Variants of a minibinder against archaeal diphosphomevalonate decarboxylase

The target is diphosphomevalonate decarboxylase from Archaea: MEMTKSEIAKLSRLGREMHSKLGRKGMFEEVKKHEKSLEEGRITNGVGYPIIGIEKFLGYYDSSMNIAYNPSISLTTDFSRAEAFCQYLRNGKDEVVLDGASSDKYMKRMEKALDFFKRENRISGSFRFYITRKKRYKDAKGLGESASVASAASEALVKCVYGEEASKDRRLVSMYARLVSGSGTRSSSGGISMWLSYPGIKSGQCYAEQLNEKQNDINLFAIPEKSKIETIGAHDAAKRSDFYKPWVFGKLSRFLDEIEFAGIDQLLQAAENDTFRLDAVLMSGGMFVHNDRSLQRIKKFMDFKETDDRVFMSADTGPSLVFLSRNAKSLNSLKKFLGDEALEGAVPKASTSSEKLKMPKEAESFFK

The starting design is a minibinder of 77 residues: MNKEQRKLYREFEREVERIVKKYNDDGKGDAGREELDRKLANAFIDFMKELAKIPDGDDEEFFDILFMAFKKVVRSL

The two are predicted to dock like this:
């Protein structure tokens, strides 16, 4: 189901109205210009963390530039991390290795992003990336790993092109993470962050900014869950869902009315509410997100919450569940009540660009 | 909820309860579980499709109703 010209115009108008409201607070200004400082052969690095949705993202207006129809909000978590190394060369081809091997799908995504990046910045030459993911779980779906890769790659790229000091501009890192994956914007910004997007937004304003700097008060754990083999993906389910458009427009209405005033507990409740809204979109389009185990955990969670309402849950497009609370005692009680083996998590500390990574031996060979 | 939505929701509730009662009456235990889950999922999917046909002016209330229905299914599992 495609958006009509009239619907696109409405999304653009409402998006600009929200942008104006946020702009009065100094948010989402065009990213500052940075001077290029390319040095052939220099190797830079970046780190990215996964995210869990609060006001979730699904679907692009412009898939070539990764412009979403509406804004989204997420929380950055430490259930995994991506570590990227980037090298600029004056000649040759762009090259991306992920976890020791090329992926045709991820290679195409990165090459497209680099082509746009090079044209926009008038850069000739090539970039070589070596990226690894460090997971704290074995096999699970719905824990936000693609965001971490995009963020790590963008940070390494920004350092490679503009230097270390430029990578401290998280608006810049977030903007270029978008070119790889839209969810990477929020990973690059960190904490609880909003990605502003709508049809007609300028590329230099389409990035994520933090909504609240006190995310350290949030306790969380995950119950990782592997997915069944799916017959339909989230994008195709959204196309078939009669609820996709109401979900997209309803989010904009909530943002226009409420985003300026949301406290952390309100955002955590929004994450839970939007979990079920997104479930309805996906299931009505033929994607069955939950399995019998995740449904039983949701049932137990609902029973627990009737007696202690200081706990919240979130899930994106998979059966893994993340449970959150500002109250550590309540969350620990929920964990015991659920009984499953939990993966402890945290909001990562500030993702400033000062971390030095140890290069794997395999990566040394790659860069020669 | 408007009058049409209330009627549809009550019909959905009765269908969920009928499915659960038949499962219990059949006495299959674990052997009947997959069929129970499938019938409950189909009842929810059918409810969502019929709800989408009822005009309303409030997208937020629409999803509140879906959430109520989802909770009814989950509590019946």
């Amino acid at each position: 189901m495609e958006m009509t010209k009239s619907e696109i115009a409405k999304l653009s108008r409402l998006g600009r109205e929200m942008h104006s409201k946020l702009g009065r607070k100094g948010m989402f200004e065009e990213v500052k210009k940075h001077e290029k400082s390319l040095e052939e052969g220099r190797i830079t690095n970046g780190v990215g963390y996964p995210i869990i949705g609060i006001e979730k993202f699904l679907g692009y207006y412009d898939s070539s530039m990764n412009i979403a129809y509406n804004p989204s909000i997420s929380l950055t978590t430490d259930f995994s991390r991506a570590e990227a190394f980037c090298q600029y060369l004056r000649n040759g081809k762009d090259e991306v290795v992920l976890d020791g091997a090329s992926s045709d799908k991820y290679m195409k995504r990165m090459e497209k992003a680099l082509d746009f990046f090079k044209r926009e910045n008038r850069i000739s030459g090539s970039f070589r990336f070596y990226i690894t993911r460090k997971k704290r779980y074995k096999d699970a779906k719905g824990l936000g790993e693609s965001a971490s890769v995009a963020s790590a790659a963008s940070e390494a790229l920004v350092k490679c092109v503009y230097g270390e000091e430029a990578s401290k501009d998280r608006r810049l890192v977030s903007m270029y993470a978008r070119l790889v994956s839209g969810s990477g914007t929020r990973s690059s910004s960190g904490g609880i962050s909003m990605w502003l997007s709508y049809p007609g937004i300028k590329s230099g304003q389409c990035y994520a900014e933090q909504l609240n700097e006190k995310q350290n008060d949030i306790n969380l754990f995950a119950i990782p869950e592997k997915s069944k083999i799916e017959t339909i993906g989230a994008h195709d389910a959204a196309k078939r869902s009669d609820f996709y458009k109401p979900w997209v427009f309803g989010k904009l209405s909530r943002f226009l009315d409420e985003i300026e005033f949301a406290g952390i507990d309100q955002l955590l409740q929004a994450a839970e509410n939007d979990t079920f809204r997104l479930d309805a979109v996906l299931m009505s389009g033929g994607m069955f997100v939950h399995n019998d185990r995740s449904l039983q955990r949701i049932k137990k969670f609902m029973d627990f919450k009737e007696t202690d309402d200081r706990v919240f849950m979130s899930a994106d497009t998979g059966p893994s569940l993340v449970f959150l609370s500002r109250n550590a005692k309540s969350l620990n009680s929920l964990k015991k009540f659920l009984g499953d083996e939990a993966l402890e998590g945290a909001v990562p500390k500030a993702s400033t660009s000062s971390e030095k990574l140890k290069m794997p031996k395999e990566a040394e060979s790659f860069f020669k | 909820m408007n009058k049409e939505q209330r009627k549809l929701y009550r019909e959905f509730e009765r269908e969920v309860e009928r499915i659960v009662k038949k499962y219990n009456d059949d006495g299959k235990g674990d052997a009947g579980r997959e069929e129970l889950d499938r019938k409950l999922a189909n009842a929810f999917i059918d409810f969502m499709k019929e709800l989408a046909k009822i005009p309303d002016g409030d997208d937020e209330e629409f999803f509140d109703i879906l959430f109520m229905a989802f909770k009814k299914v989950v509590r019946s599992l």

All structures and binding outcomes here are computed predictions, not measurements.

1. We begin with E60L/R75E, which is predicted to bind worse than the starting design. On the binder's third helix, Glu60 forms salt bridges with target Arg254 and Arg277, and Arg75 with target Asp303 and Glu306. The variant cannot be placed reliably on the target, but the likely trouble is that leucine removes one complementary charge while glutamate reverses the other.

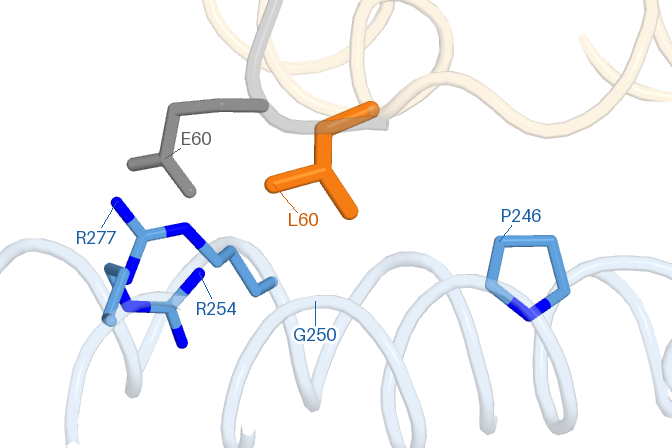
E60L is shown with target Arg254 and Arg277, the old side chain in gray, the new one in orange and target residues in blue. The close-ups each come from a single predicted structure, whose polar contacts are dashed; the text follows the consensus of the predictions, so the two can differ.

2. E60Y/F63E, again made on the starting design, is expected to hurt. Binder Phe63, a helical turn from Glu60, rests against target Phe243, Pro246, Trp247, Arg277 and Val281. No dependable model of the new complex emerges. Putting a charge into this largely nonpolar patch is probably costly, though the missing acid at position 60 could also matter.

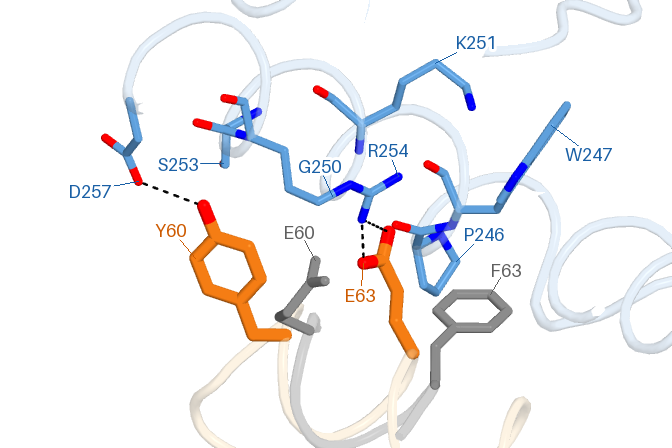
E60Y/F63E is shown with target Pro246, Trp247 and Arg254.

3. At the same positions, E60W/F63Y gives a predicted loss. Tyrosine keeps the ring at position 63 but adds a hydroxyl, and tryptophan replaces the salt-bridging glutamate with uncharged bulk. The binding geometry is uncertain, and we cannot separate the two effects. The starting design remains the running best.

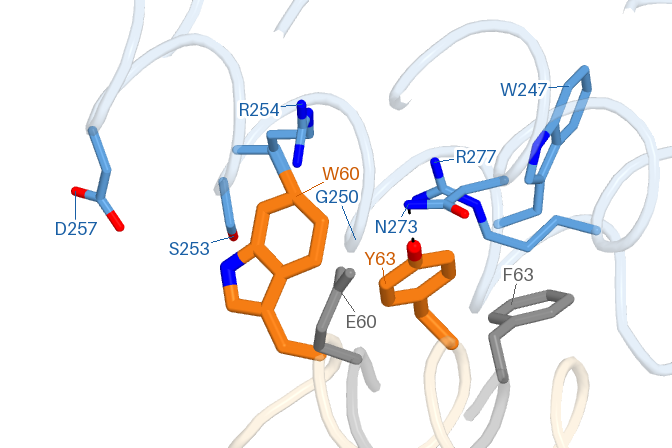
E60W/F63Y appears beside target Trp247, Arg254 and Arg277.

4. L77E, in the loop that ends the binder, is predicted to be deleterious. Leu77 lies against target Leu295, and its backbone makes a hydrogen bond to target Lys299. We have no trustworthy placement for the glutamate, but a charged side chain is presumably a poor partner for the target's leucine. The mutation is dropped.

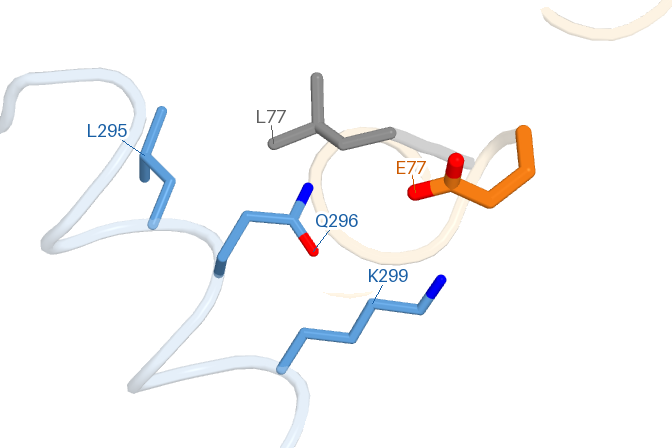
L77E, with the variant overlaid on the earlier design's pose, is shown near target Leu295, Gln296 and Lys299.

5. D37I, on the binder's second helix, brings a large predicted gain. Asp37 only grazes target Asp292, whereas isoleucine settles against it. Elsewhere, binder Arg33 gains a salt bridge with that same Asp292, and binder Phe70 reaches target Ile298. A plausible reading is that removing an acid beside another acid relieves repulsion and lets the arginine pair up. This variant becomes the running best.

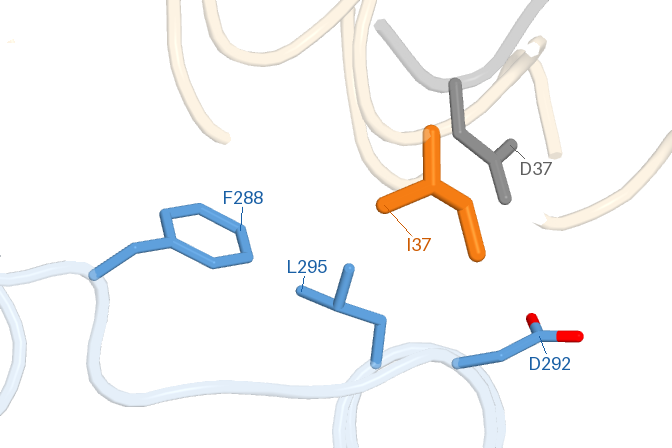
D37I is shown with target Phe288, Asp292 and Leu295.

6. Adding F67E/F70Y on the third helix is expected to help. Binder Phe67 touches target Phe276; glutamate keeps that contact and adds a salt bridge with target Arg277. The ring at position 70 also stays on Phe276, but as tyrosine it trades target Leu295, Ile298 and Met302 for Asp279, Ala280 and Met283. Other contacts shift too, with binder Met48 leaving Ala280 and Met283. Both new polar groups seem suited to the charged residues nearby, although this step cannot say which matters more. Both are carried forward.

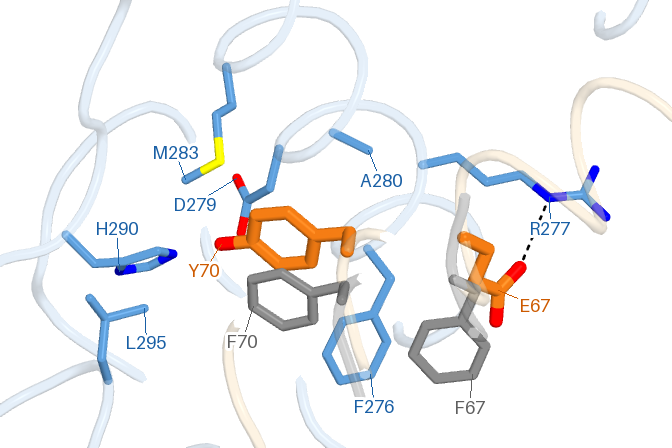
F67E/F70Y is drawn with target Phe276, Arg277, Asp279 and Met283.

7. Back on the second helix, A41F/A52K is predicted to be beneficial. Binder Ala41 touches target Met283 and Phe288, while phenylalanine spans Met283 and Leu295. Lysine at position 52 meets the same target residues as alanine, Asp242 and Phe243. Binder Ile45 also picks up Met283 and Phe288, as binder Ile37 loses target Ile229 and Phe288. Fuller hydrophobic packing may explain the gain, but the mutations come as a pair, and both join the running best.

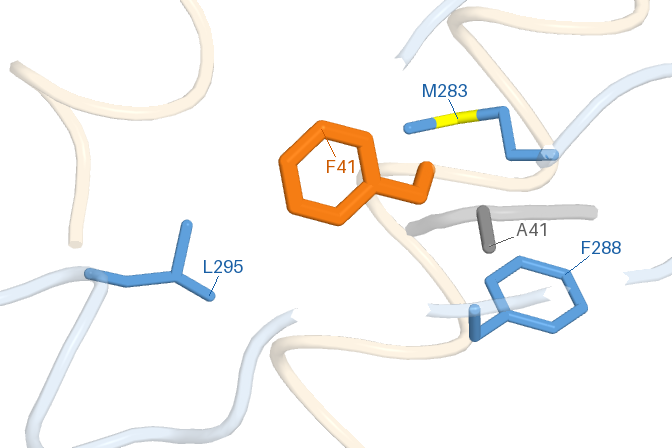
A41F is shown with target Met283, Phe288 and Leu295.

8. R75Y is predicted to be neutral. Near the end of the third helix, binder Arg75 leans on target Met302 and forms a salt bridge with target Glu306, and tyrosine keeps only the Met302 contact. Either the bridge contributes little here, or new contacts from binder Ile45 and Lys49 offset its loss. The running best keeps arginine.

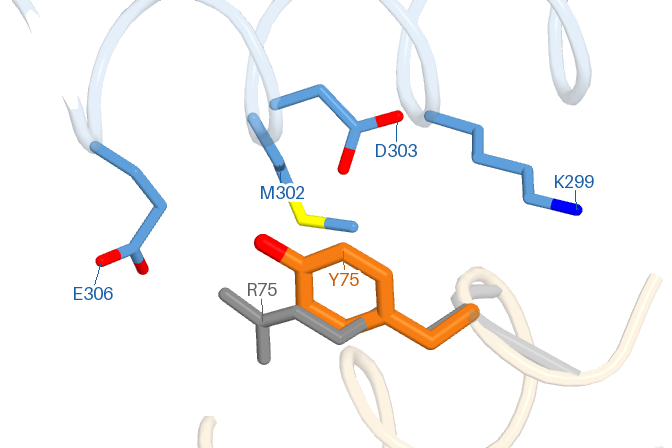
R75Y appears with target Lys299, Met302, Asp303 and Glu306.

9. With K52L/F62A, predicted binding is essentially unchanged. Leucine at position 52 keeps target Phe243 but loses Asp242. On the third helix, binder Phe62 also touches Phe243, and alanine there makes no lasting contact. That ring therefore looks dispensable, at least alongside Leu52. Neither mutation is kept.

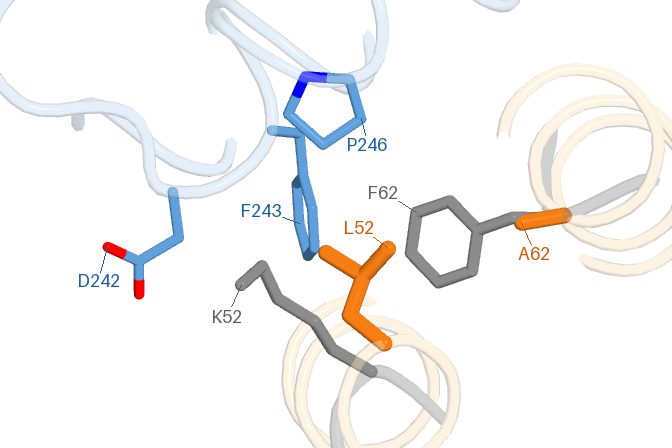
K52L/F62A is shown with target Asp242, Phe243 and Pro246.

10. F41T is predicted to bind worse than the running best. Threonine retains target Met283 but exchanges Leu295 for Phe288, returning to the partners alanine had. Binder Ile45 also loses Phe288, and binder Glu60 loses target Arg254. This single mutation suggests that a large nonpolar side chain fills the site better than a small polar one, and Phe41 stays.

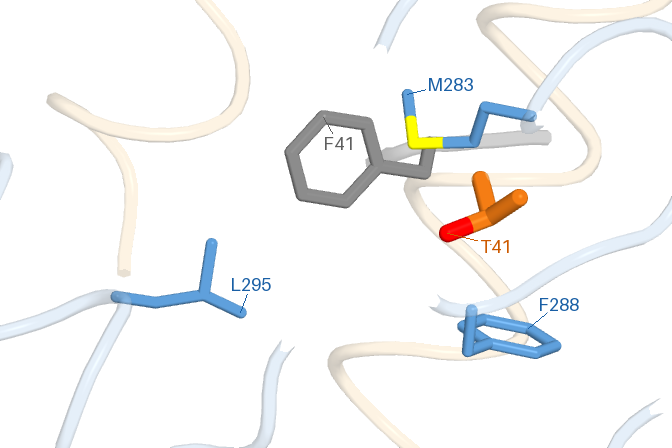
F41T is drawn beside target Met283, Phe288 and Leu295.

11. M48F/V74W produces a large predicted loss. In the running best, Met48 on the second helix sits against target Phe243 and Ala280, and Val74 on the third against target Ile298, Lys299 and Met302. The variant has no reliable bound arrangement to inspect. Both replacements are bulkier, so crowding at either site is a reasonable guess. The pair is set aside.

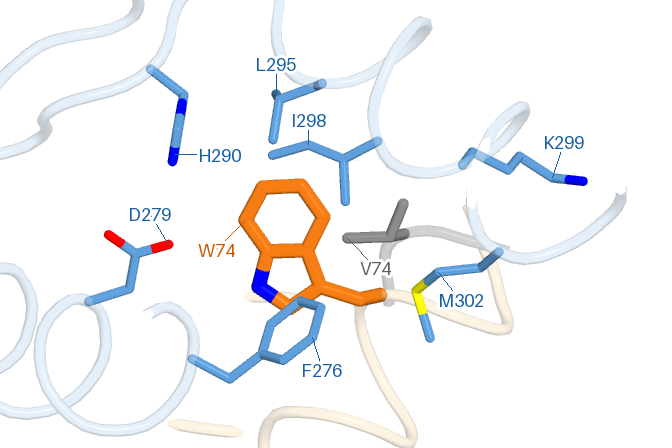
V74W is shown with target Ile298, Lys299 and Met302.

12. I45V/K52I is expected neither to help nor to hurt. At binder position 45, valine holds on to target Met283 and swaps Phe288 for Ser284. Isoleucine at position 52 only brushes target Asp242, Phe243 and Pro246, where lysine rests against the first two. These second-helix positions appear to tolerate some change, and the running best stands.

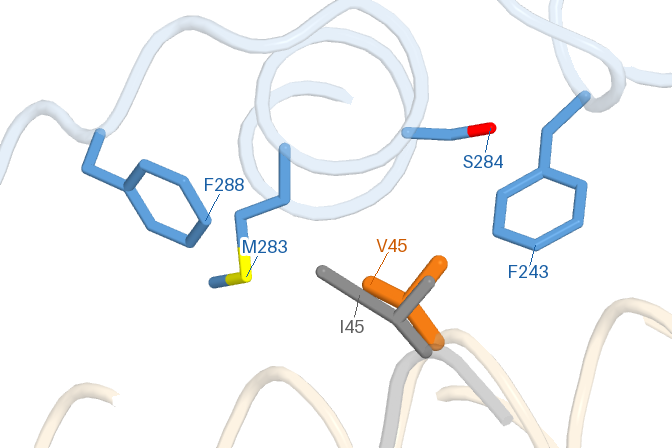
I45V appears with target Met283, Ser284 and Phe288.

13. L77V makes no appreciable difference to predicted binding. Valine at the binder's end touches target Leu295 just as leucine does. Set beside the glutamate of step 4, this suggests that nonpolar character matters more here than exact size. Leu77 is retained.

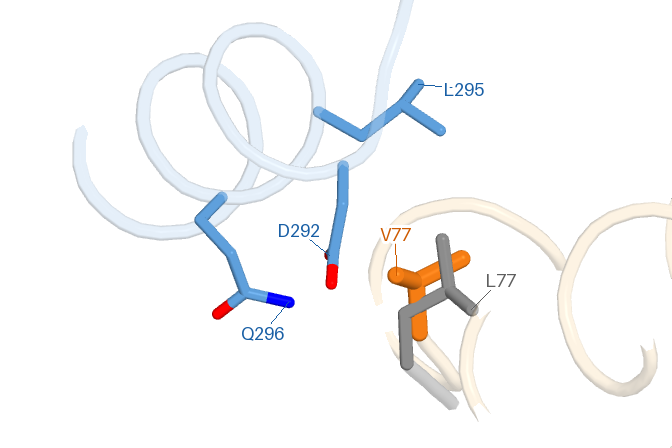
L77V is shown with target Asp292, Leu295 and Gln296.

The best design overall comes from step 7, carries D37I/A41F/A52K/F67E/F70Y, and is predicted to bind far better than the start: MNKEQRKLYREFEREVERIVKKYNDDGKGDAGREELIRKLFNAFIDFMKELKKIPDGDDEEFFDILEMAYKKVVRSL

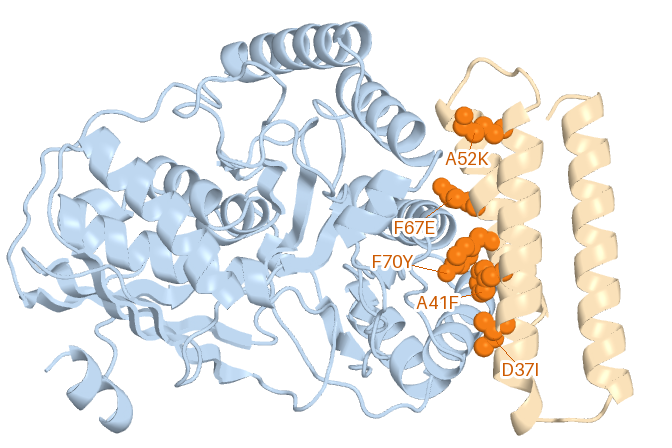
The whole final complex is shown with the target in pale blue, the binder in pale orange and the side chains that differ from the start as orange spheres.

So what does this target want from a binder? The predictions favor a hydrophobic face built from two helices. Binder Ile37, Phe41, Phe44, Ile45 and Met48 together cover target Leu295, Met283, Phe288, Ala280 and Phe243. From the other helix, Phe63 meets target Trp247 and Val281, and a compact Val74 meets target Ile298 and Met302. Single mutations most directly support isoleucine at 37, phenylalanine at 41 and a nonpolar residue at 77.

Around that face, the favored design matches the target's charges. Binder Glu60, Asp64 and Glu67 pair with target Arg277, binder Arg33 pairs with target Asp292, and binder Tyr70 makes a hydrogen bond to target Asp279. Binder positions 45, 52, 62 and 75 appear more forgiving.

The predictions argue against an acid at binder position 37 or 77 and a small polar residue at 41. On evidence from paired mutations only, they also discourage replacing Glu60, making position 63 more polar, and adding bulk at 48 and 74.